# Swapping side chains on a minibinder for a DUF2007 protein

Our target is a DUF2007 domain-containing protein from Verrucomicrobiota.

Target sequence: MGFIWAVKLFYTGPVINTEMLVVMLEKHGINATQEFVDPNQPEDGDLNRPAKVFVPDEDYDRAYQLFYAEREDEL

Starting minibinder, 77 residues: SRLNSPPLKIAREMLKRAKEVAEPLTKEEFEKLIEKIKEELLKELPEELHKIIEYVAKVLKQNIDQFLKFRNAAYSQ

Predicted complex (target, then binder):
């Protein structure tokens, strides 16, 4: 039991999209984790398999602002 | 643990390289970027991985709208 912290579900979608999101979260210093929706199925390389992204509770609001704030702020 | 298949590893590498481009991209520019990175990996990696590289590039292009949404979110700050 090397560590314990709370994480919160941030996004669910095809694993190719969760990989993409994790890369962008890491760019912003957020250490997200992933798991398949069905963790009992062996990994078979299907990039459309459903997966979940979790972020630490302490980073959730920051992650939310980064990815749910409107990007169309051009005035 | 469970996210280590060769297609996922190649996807991570391609996405890492795509992340290094600092500006927002159009859909057409992203497609060209993915093709460029695909060609780079085809030169760098052994022939037995080439079908997987092509597969990953195809899937990335099929999901381009979601990728651009995630990538461009940070530039709207």

Every structure and outcome here is predicted by a model, and none is measured.

## S76V

We begin with S76V, and predicted binding remains comparable to that of the starting design, our first baseline. In the binder's tail, neither serine nor valine makes steady contact with the target, which probably explains the indifference. We keep the serine.

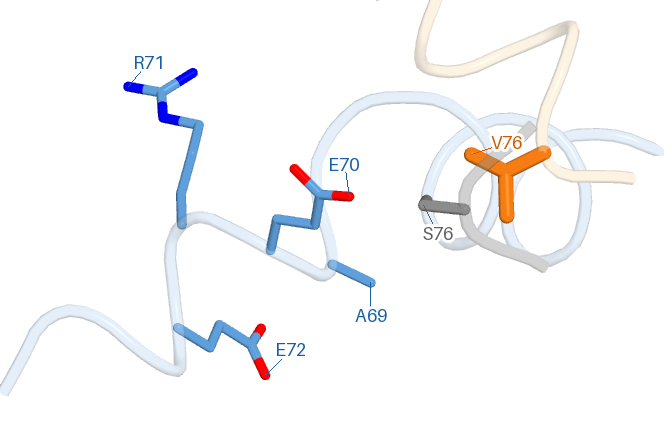
S76V with target A69, E70, R71 and E72, showing the old side chain in gray, the new one in orange and target residues in blue. Here and below, any dashes link polar atoms that lie close in one sampled model; some don't hold up in repeat predictions, and the text doesn't count them.

## R2I/Y55F/N72D

From what the model says, R2I/Y55F/N72D likely diminishes binding. In the binder's opening loop, I2 finds target Q34 and F36, while position 72 stays out of contact. On helix 3, F55 still rests against target L47, but without tyrosine's hydroxyl it cannot hydrogen-bond to that residue's backbone. That loss is a plausible cost, though the swaps come together. The baseline stands.

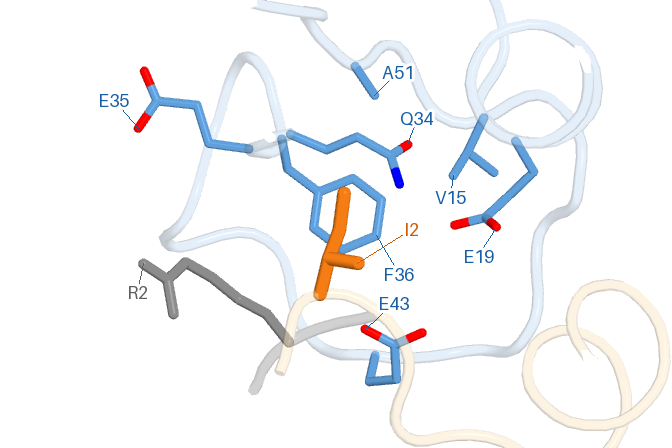
R2I with target Q34, E35 and F36.

## R12K/K19W/N63V

Where R12K/K19W/N63V is made, predicted affinity slips. W19 adds contact with target M24, and V63 settles against target I16 and M20. But K12 gives up arginine's salt bridge to target E19, and binder Y55 loses its hydrogen bond. The extra nonpolar contact apparently fails to repay those losses, so we set this mutant aside.

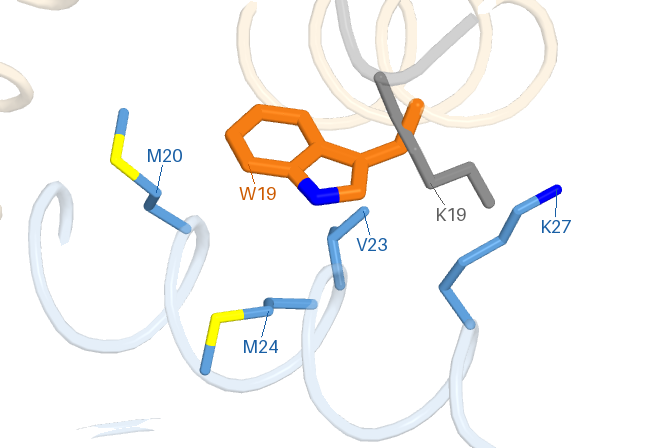
K19W with target M20, V23, M24 and K27.

## L3F/L8A/L15F

If the binder takes on L3F/L8A/L15F, its engagement with the target is predicted to be enhanced. Leucine at position 3 touches target Q34 and F36, and phenylalanine extends that reach to V15, E35 and A51. On helix 1, F15 keeps target E19 and M20 and adds I16 and V23. Meanwhile, A8 surrenders most of leucine's contact with target V15, E19 and L47.

The broad rings may cover this surface better, with alanine leaving them room, but we cannot divide the credit. This mutant becomes the baseline.

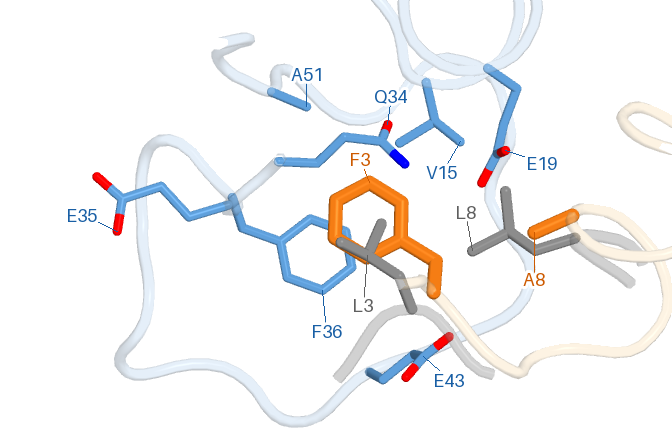
L3F and L8A with target V15, E19, Q34, F36 and A51.

## F3L/Y55E/V59A

Modelled binding strength for F3L/Y55E/V59A seems far lower than for the baseline. The model cannot place this mutant reliably, so we can reason only from what is removed: the ring against target F36, the tyrosine bonded to target L47, and the valine spanning target I16 and L47. Weakening those together may be too much. We keep none of these swaps.

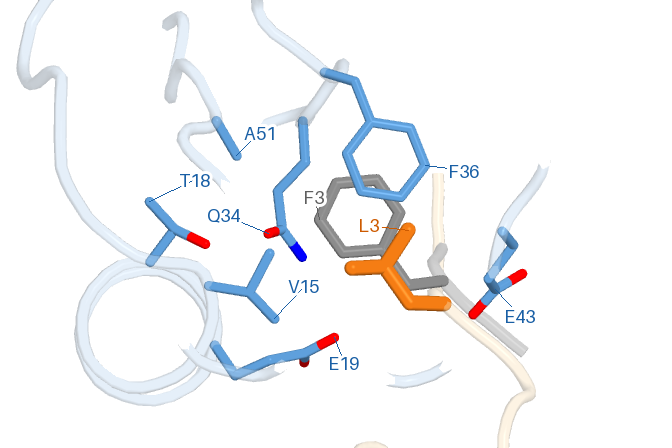
F3L with target V15, Q34, F36 and A51.

## Y55G/V56W/K69Y

Predicted binding after Y55G/V56W/K69Y deteriorates sharply, again with no trustworthy arrangement to inspect. In the baseline, Y55 and V56 both lean on target L47, while K69 has no stable partner. Glycine removes the tyrosine's hydrogen bond and may loosen helix 3, and tryptophan may crowd the target's loop. The baseline stays.

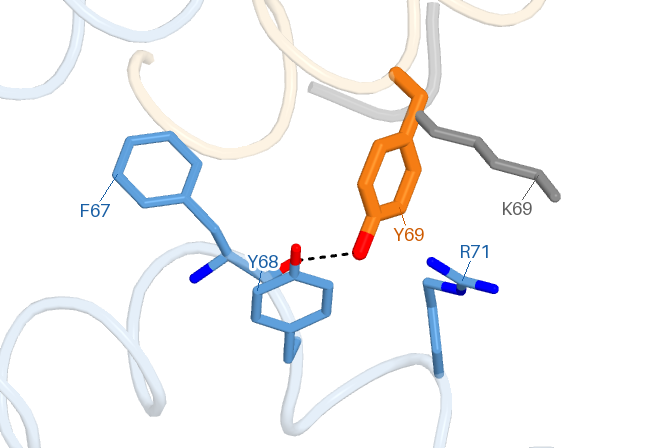
K69Y with target F67, Y68 and R71.

## F15K

The model says F15K likely diminishes binding greatly. Lysine hydrogen-bonds to the backbone of target I16 and still touches I16 and M20, but loses the ring's contact with E19 and V23. Because this swap stands alone, we can pin the effect on position 15. A flexible, charged chain seems a poor cover for this largely nonpolar stretch of target helix, and we keep F15.

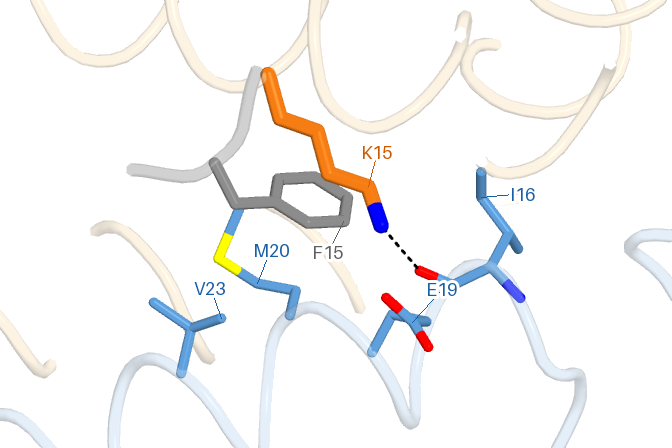
F15K with target I16, E19, M20 and V23.

## A11G

With A11G, computed affinity slips. Alanine and glycine both merely graze target I16, so the local contacts don't explain it. Glycine may destabilize helix 1, and far away, binder A74 and Y75 lose contacts with target H28 and K27. Alanine stays.

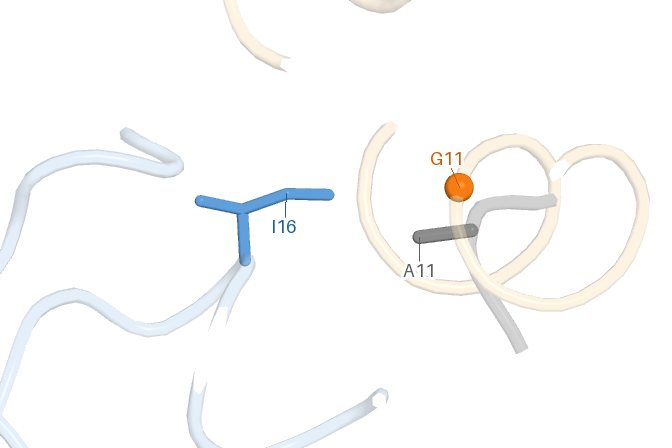
A11G with target I16.

## F3N/F67I/Y75F

If the binder takes on F3N/F67I/Y75F, we expect its engagement to be preserved. N3 retains only target F36 among the ring's partners. On helix 3, however, I67 adds target I16 and N17 to M20, while F75 trades tyrosine's hydrogen bond to target K27 for contact with M24. Gains on the helix may offset losses in the loop. The baseline is unchanged.

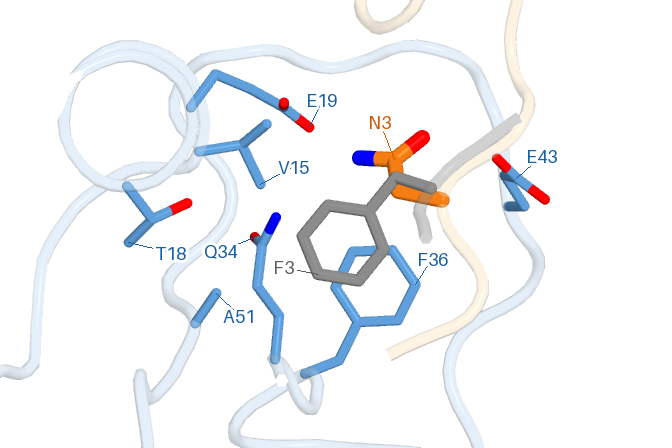
F3N with target V15, Q34, F36 and A51.

## Q66L/K69D/A74E

Predicted binding strength for Q66L/K69D/A74E comes out below the baseline. L66 keeps target N17 and adds Y11. E74 touches target H28, but loses alanine's backbone hydrogen bond there and its contact with target F67. Notice also that D69 and E74 put negative charges close together on the binder, which may strain helix 3. We leave these swaps behind.

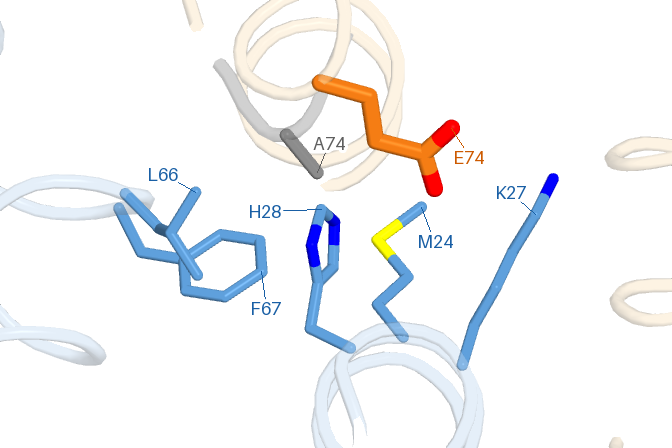
A74E with target K27, H28 and F67.

## Y55E/V59A/F70W

Modelled binding after Y55E/V59A/F70W deteriorates. W70 keeps target Y11, M20 and L21, adds N17, M24 and F67, and hydrogen-bonds to Y68. Yet E55 and A59 both let go of target L47, and the larger ring apparently cannot make up for that. The same pair fares far worse alongside F3L, though either F3 or W70 could be softening the fall here. We stay with the baseline.

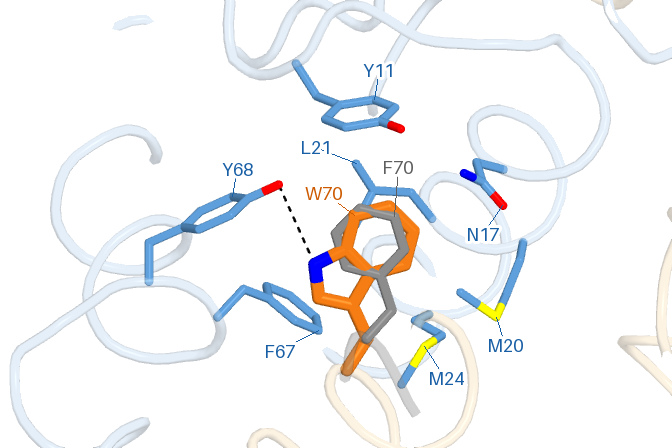
F70W with target Y11, M20, L21, F67 and Y68.

## K16Y/K19A/L60A

According to the model, K16Y/K19A/L60A likely enhances binding. On helix 1, Y16 keeps lysine's contact with target V23 and adds a hydrogen bond to E26. A19 largely withdraws from target V23 and K27, but also removes a positive charge beside that lysine. Position 60 only brushes target I16 either way, and binder S1 gains a backbone pairing with target Q34.

New hydrogen bonds and less repulsion could both contribute. We carry all three swaps into the baseline.

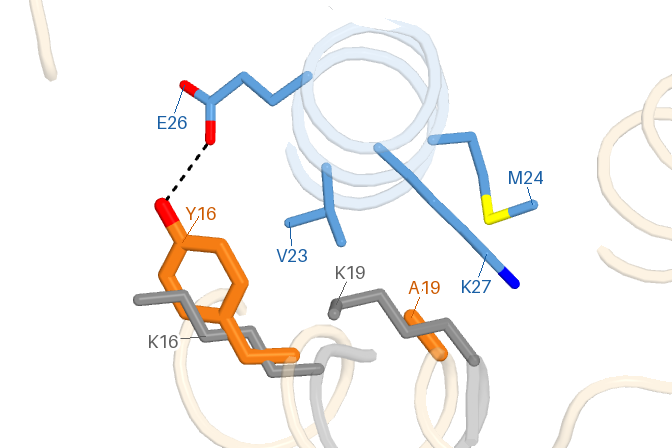
K19A and K16Y with target V23, M24, E26 and K27.

## F15L/Y16K/Y55K

Where F15L/Y16K/Y55K is made, predicted affinity falls. L15 no longer reaches target I16 and V23, K16 lacks the hydrogen bond to target E26, and K55 loses hold of target L47. Each swap removes an aromatic ring along with contacts, so any could share the blame. We keep the rings.

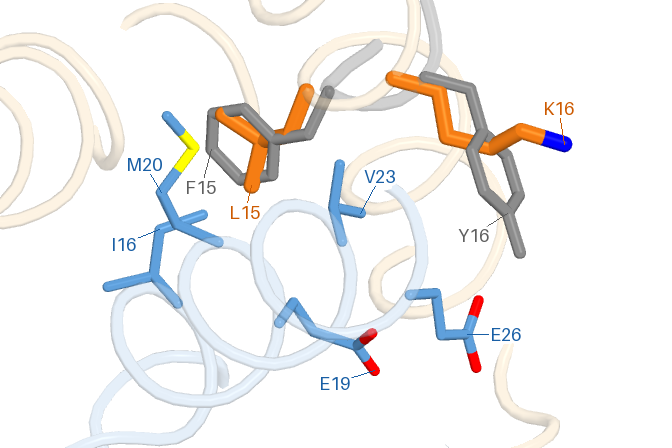
F15L and Y16K with target I16, M20, V23 and E26.

## A8Q

If the binder takes on A8Q, its engagement is expected to be impaired. Alanine only skims the target, whereas glutamine touches target V15 and hydrogen-bonds to E19. But consider the neighbours: binder F3 loses target V15, S1 its pairing with target Q34, and R2 its salt bridge to target E26. The longer side chain seems to win its contacts by displacing the opening loop, and we retain A8.

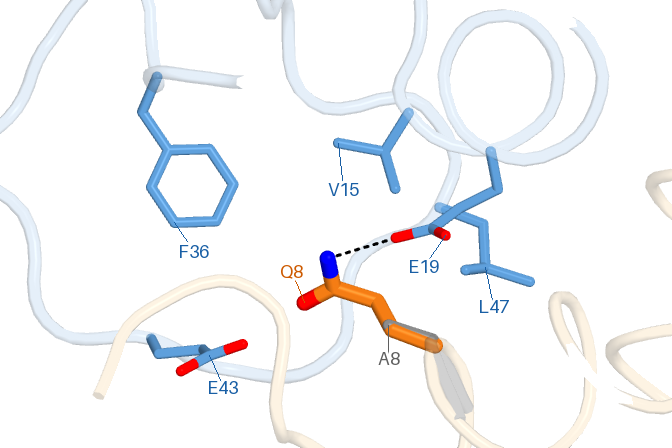
A8Q with target V15, E19 and L47.

## F3L/Y16K/V21P

Computed binding strength for F3L/Y16K/V21P seems lower than for the baseline. L3 gives up target E35 and A51, and K16 again lacks the bond to target E26. Position 21 sits in a binder loop without steady target contact, so any effect of proline is probably indirect. Nothing is carried forward.

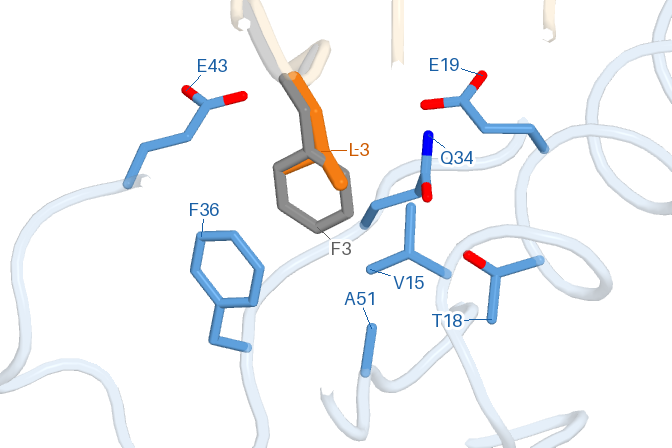
F3L with target V15, Q34, F36 and A51.

## F67L

Predicted binding after F67L improves. The binder's phenylalanine on helix 3 touches only target M20, while leucine also reaches I16 and N17. Binder F30, on helix 2, now meets target M20 too. A smaller, branched side chain seems to nest better here, echoing the contacts we saw with isoleucine. L67 joins the baseline.

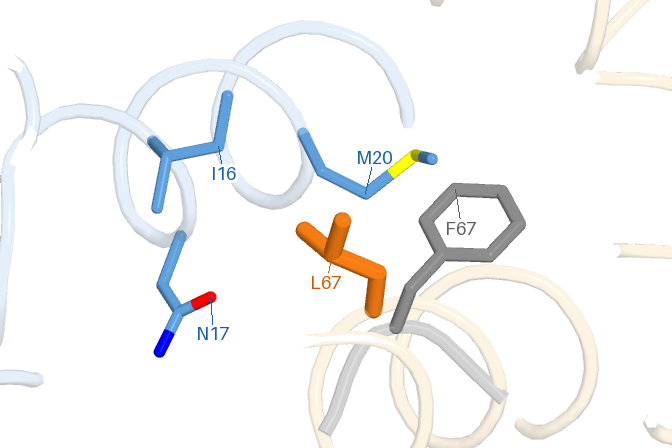
Binder F67L with target I16, N17 and M20.

## F3G

From what the model says, F3G likely weakens binding. Glycine only grazes target E19, F36 and E43, leaving the ring's site around V15, Q34 and A51 largely vacant. It may also make the loop floppier. This lone swap supports a real contribution from F3, which we keep.

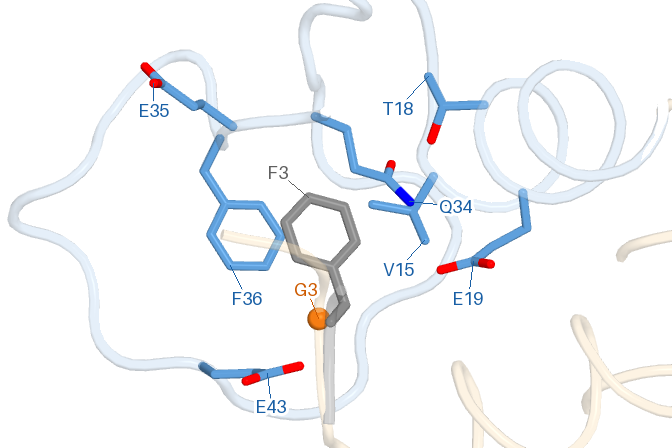
F3G with target V15, Q34, E35 and F36.

## N4H/N63Q/F70M

Where N4H/N63Q/F70M is made, modelled affinity is preserved. H4 keeps the backbone hydrogen bond to target E43, and Q63 stays on target I16 while adding a hydrogen bond to N17. M70 holds target Y11, N17 and L21, exchanging target F67 for M20 and L75. Flexible, nonpolar methionine seems an adequate substitute in this company, but the baseline stays.

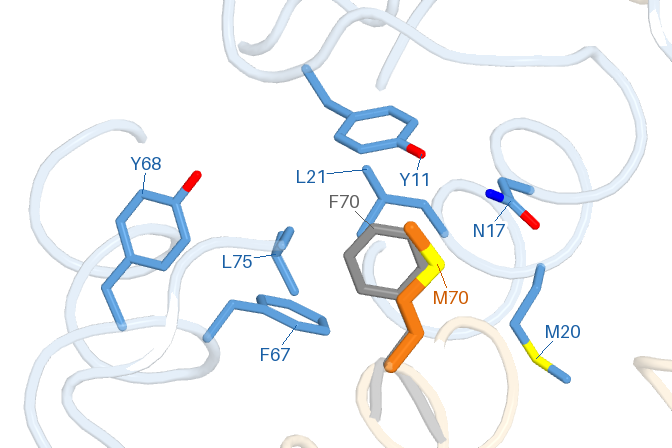
F70M with target Y11, N17, M20, L21, F67 and L75.

## N4E

If the binder takes on N4E, its predicted engagement holds level. This loop position hydrogen-bonds to target E43 through its backbone, which glutamate supplies just as asparagine does. That probably explains why even a negative charge is tolerated. We keep N4.

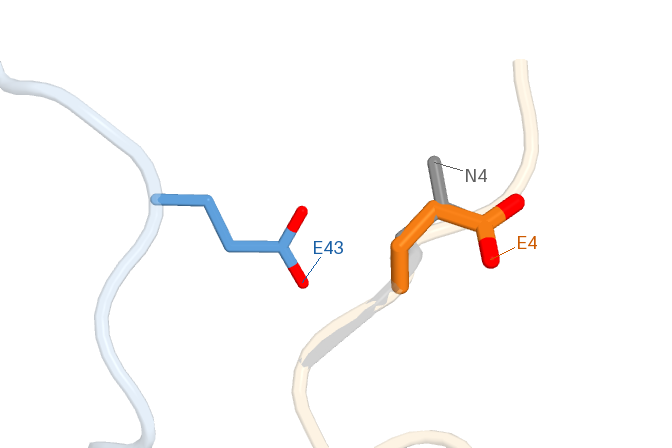
N4E with target E43.

## What this target wants from a binder

Our best design carries L3F/L8A/L15F, K16Y/K19A/L60A and F67L. It is predicted to bind far better than the start, with a confidently modelled interface.

Final sequence: SRFNSPPAKIAREMFYRAAEVAEPLTKEEFEKLIEKIKEELLKELPEELHKIIEYVAKVAKQNIDQLLKFRNAAYSQ

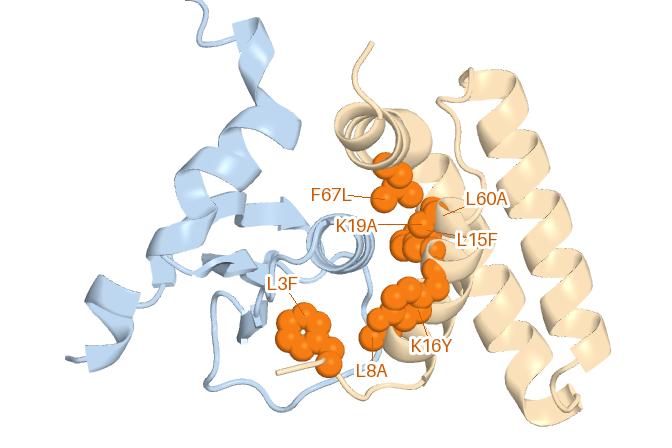
The whole final complex, with the target in pale blue, the binder in pale orange and side chains that differ from the start as orange spheres.

The predictions favor nonpolar cover for the target helix bearing I16, M20 and V23, with phenylalanine at binder position 15 and leucine at 67. Alongside, they favor keeping R12 paired with target E19, and Y16 bonded to target E26 in company with A19 and A60, although that evidence comes from combined swaps.

In the opening loop, they favor phenylalanine at 3 against target Q34 and F36, with a small alanine nearby at 8. On helix 3, they favor Y55 bonded to the backbone of target L47, supported by valines at 56 and 59, and a sizeable nonpolar residue at 70 against target Y11 and L21. Every mutant that replaces Y55 fares worse, though none changes it alone. Binder positions 4 and 76 tolerate the swaps tried.

The predictions steer us away from lysine at 15, glycine at 3 or 11, glutamine at 8, and possibly paired acids at 69 and 74. Above all, they favor a side chain that fits without costing its neighbours their contacts.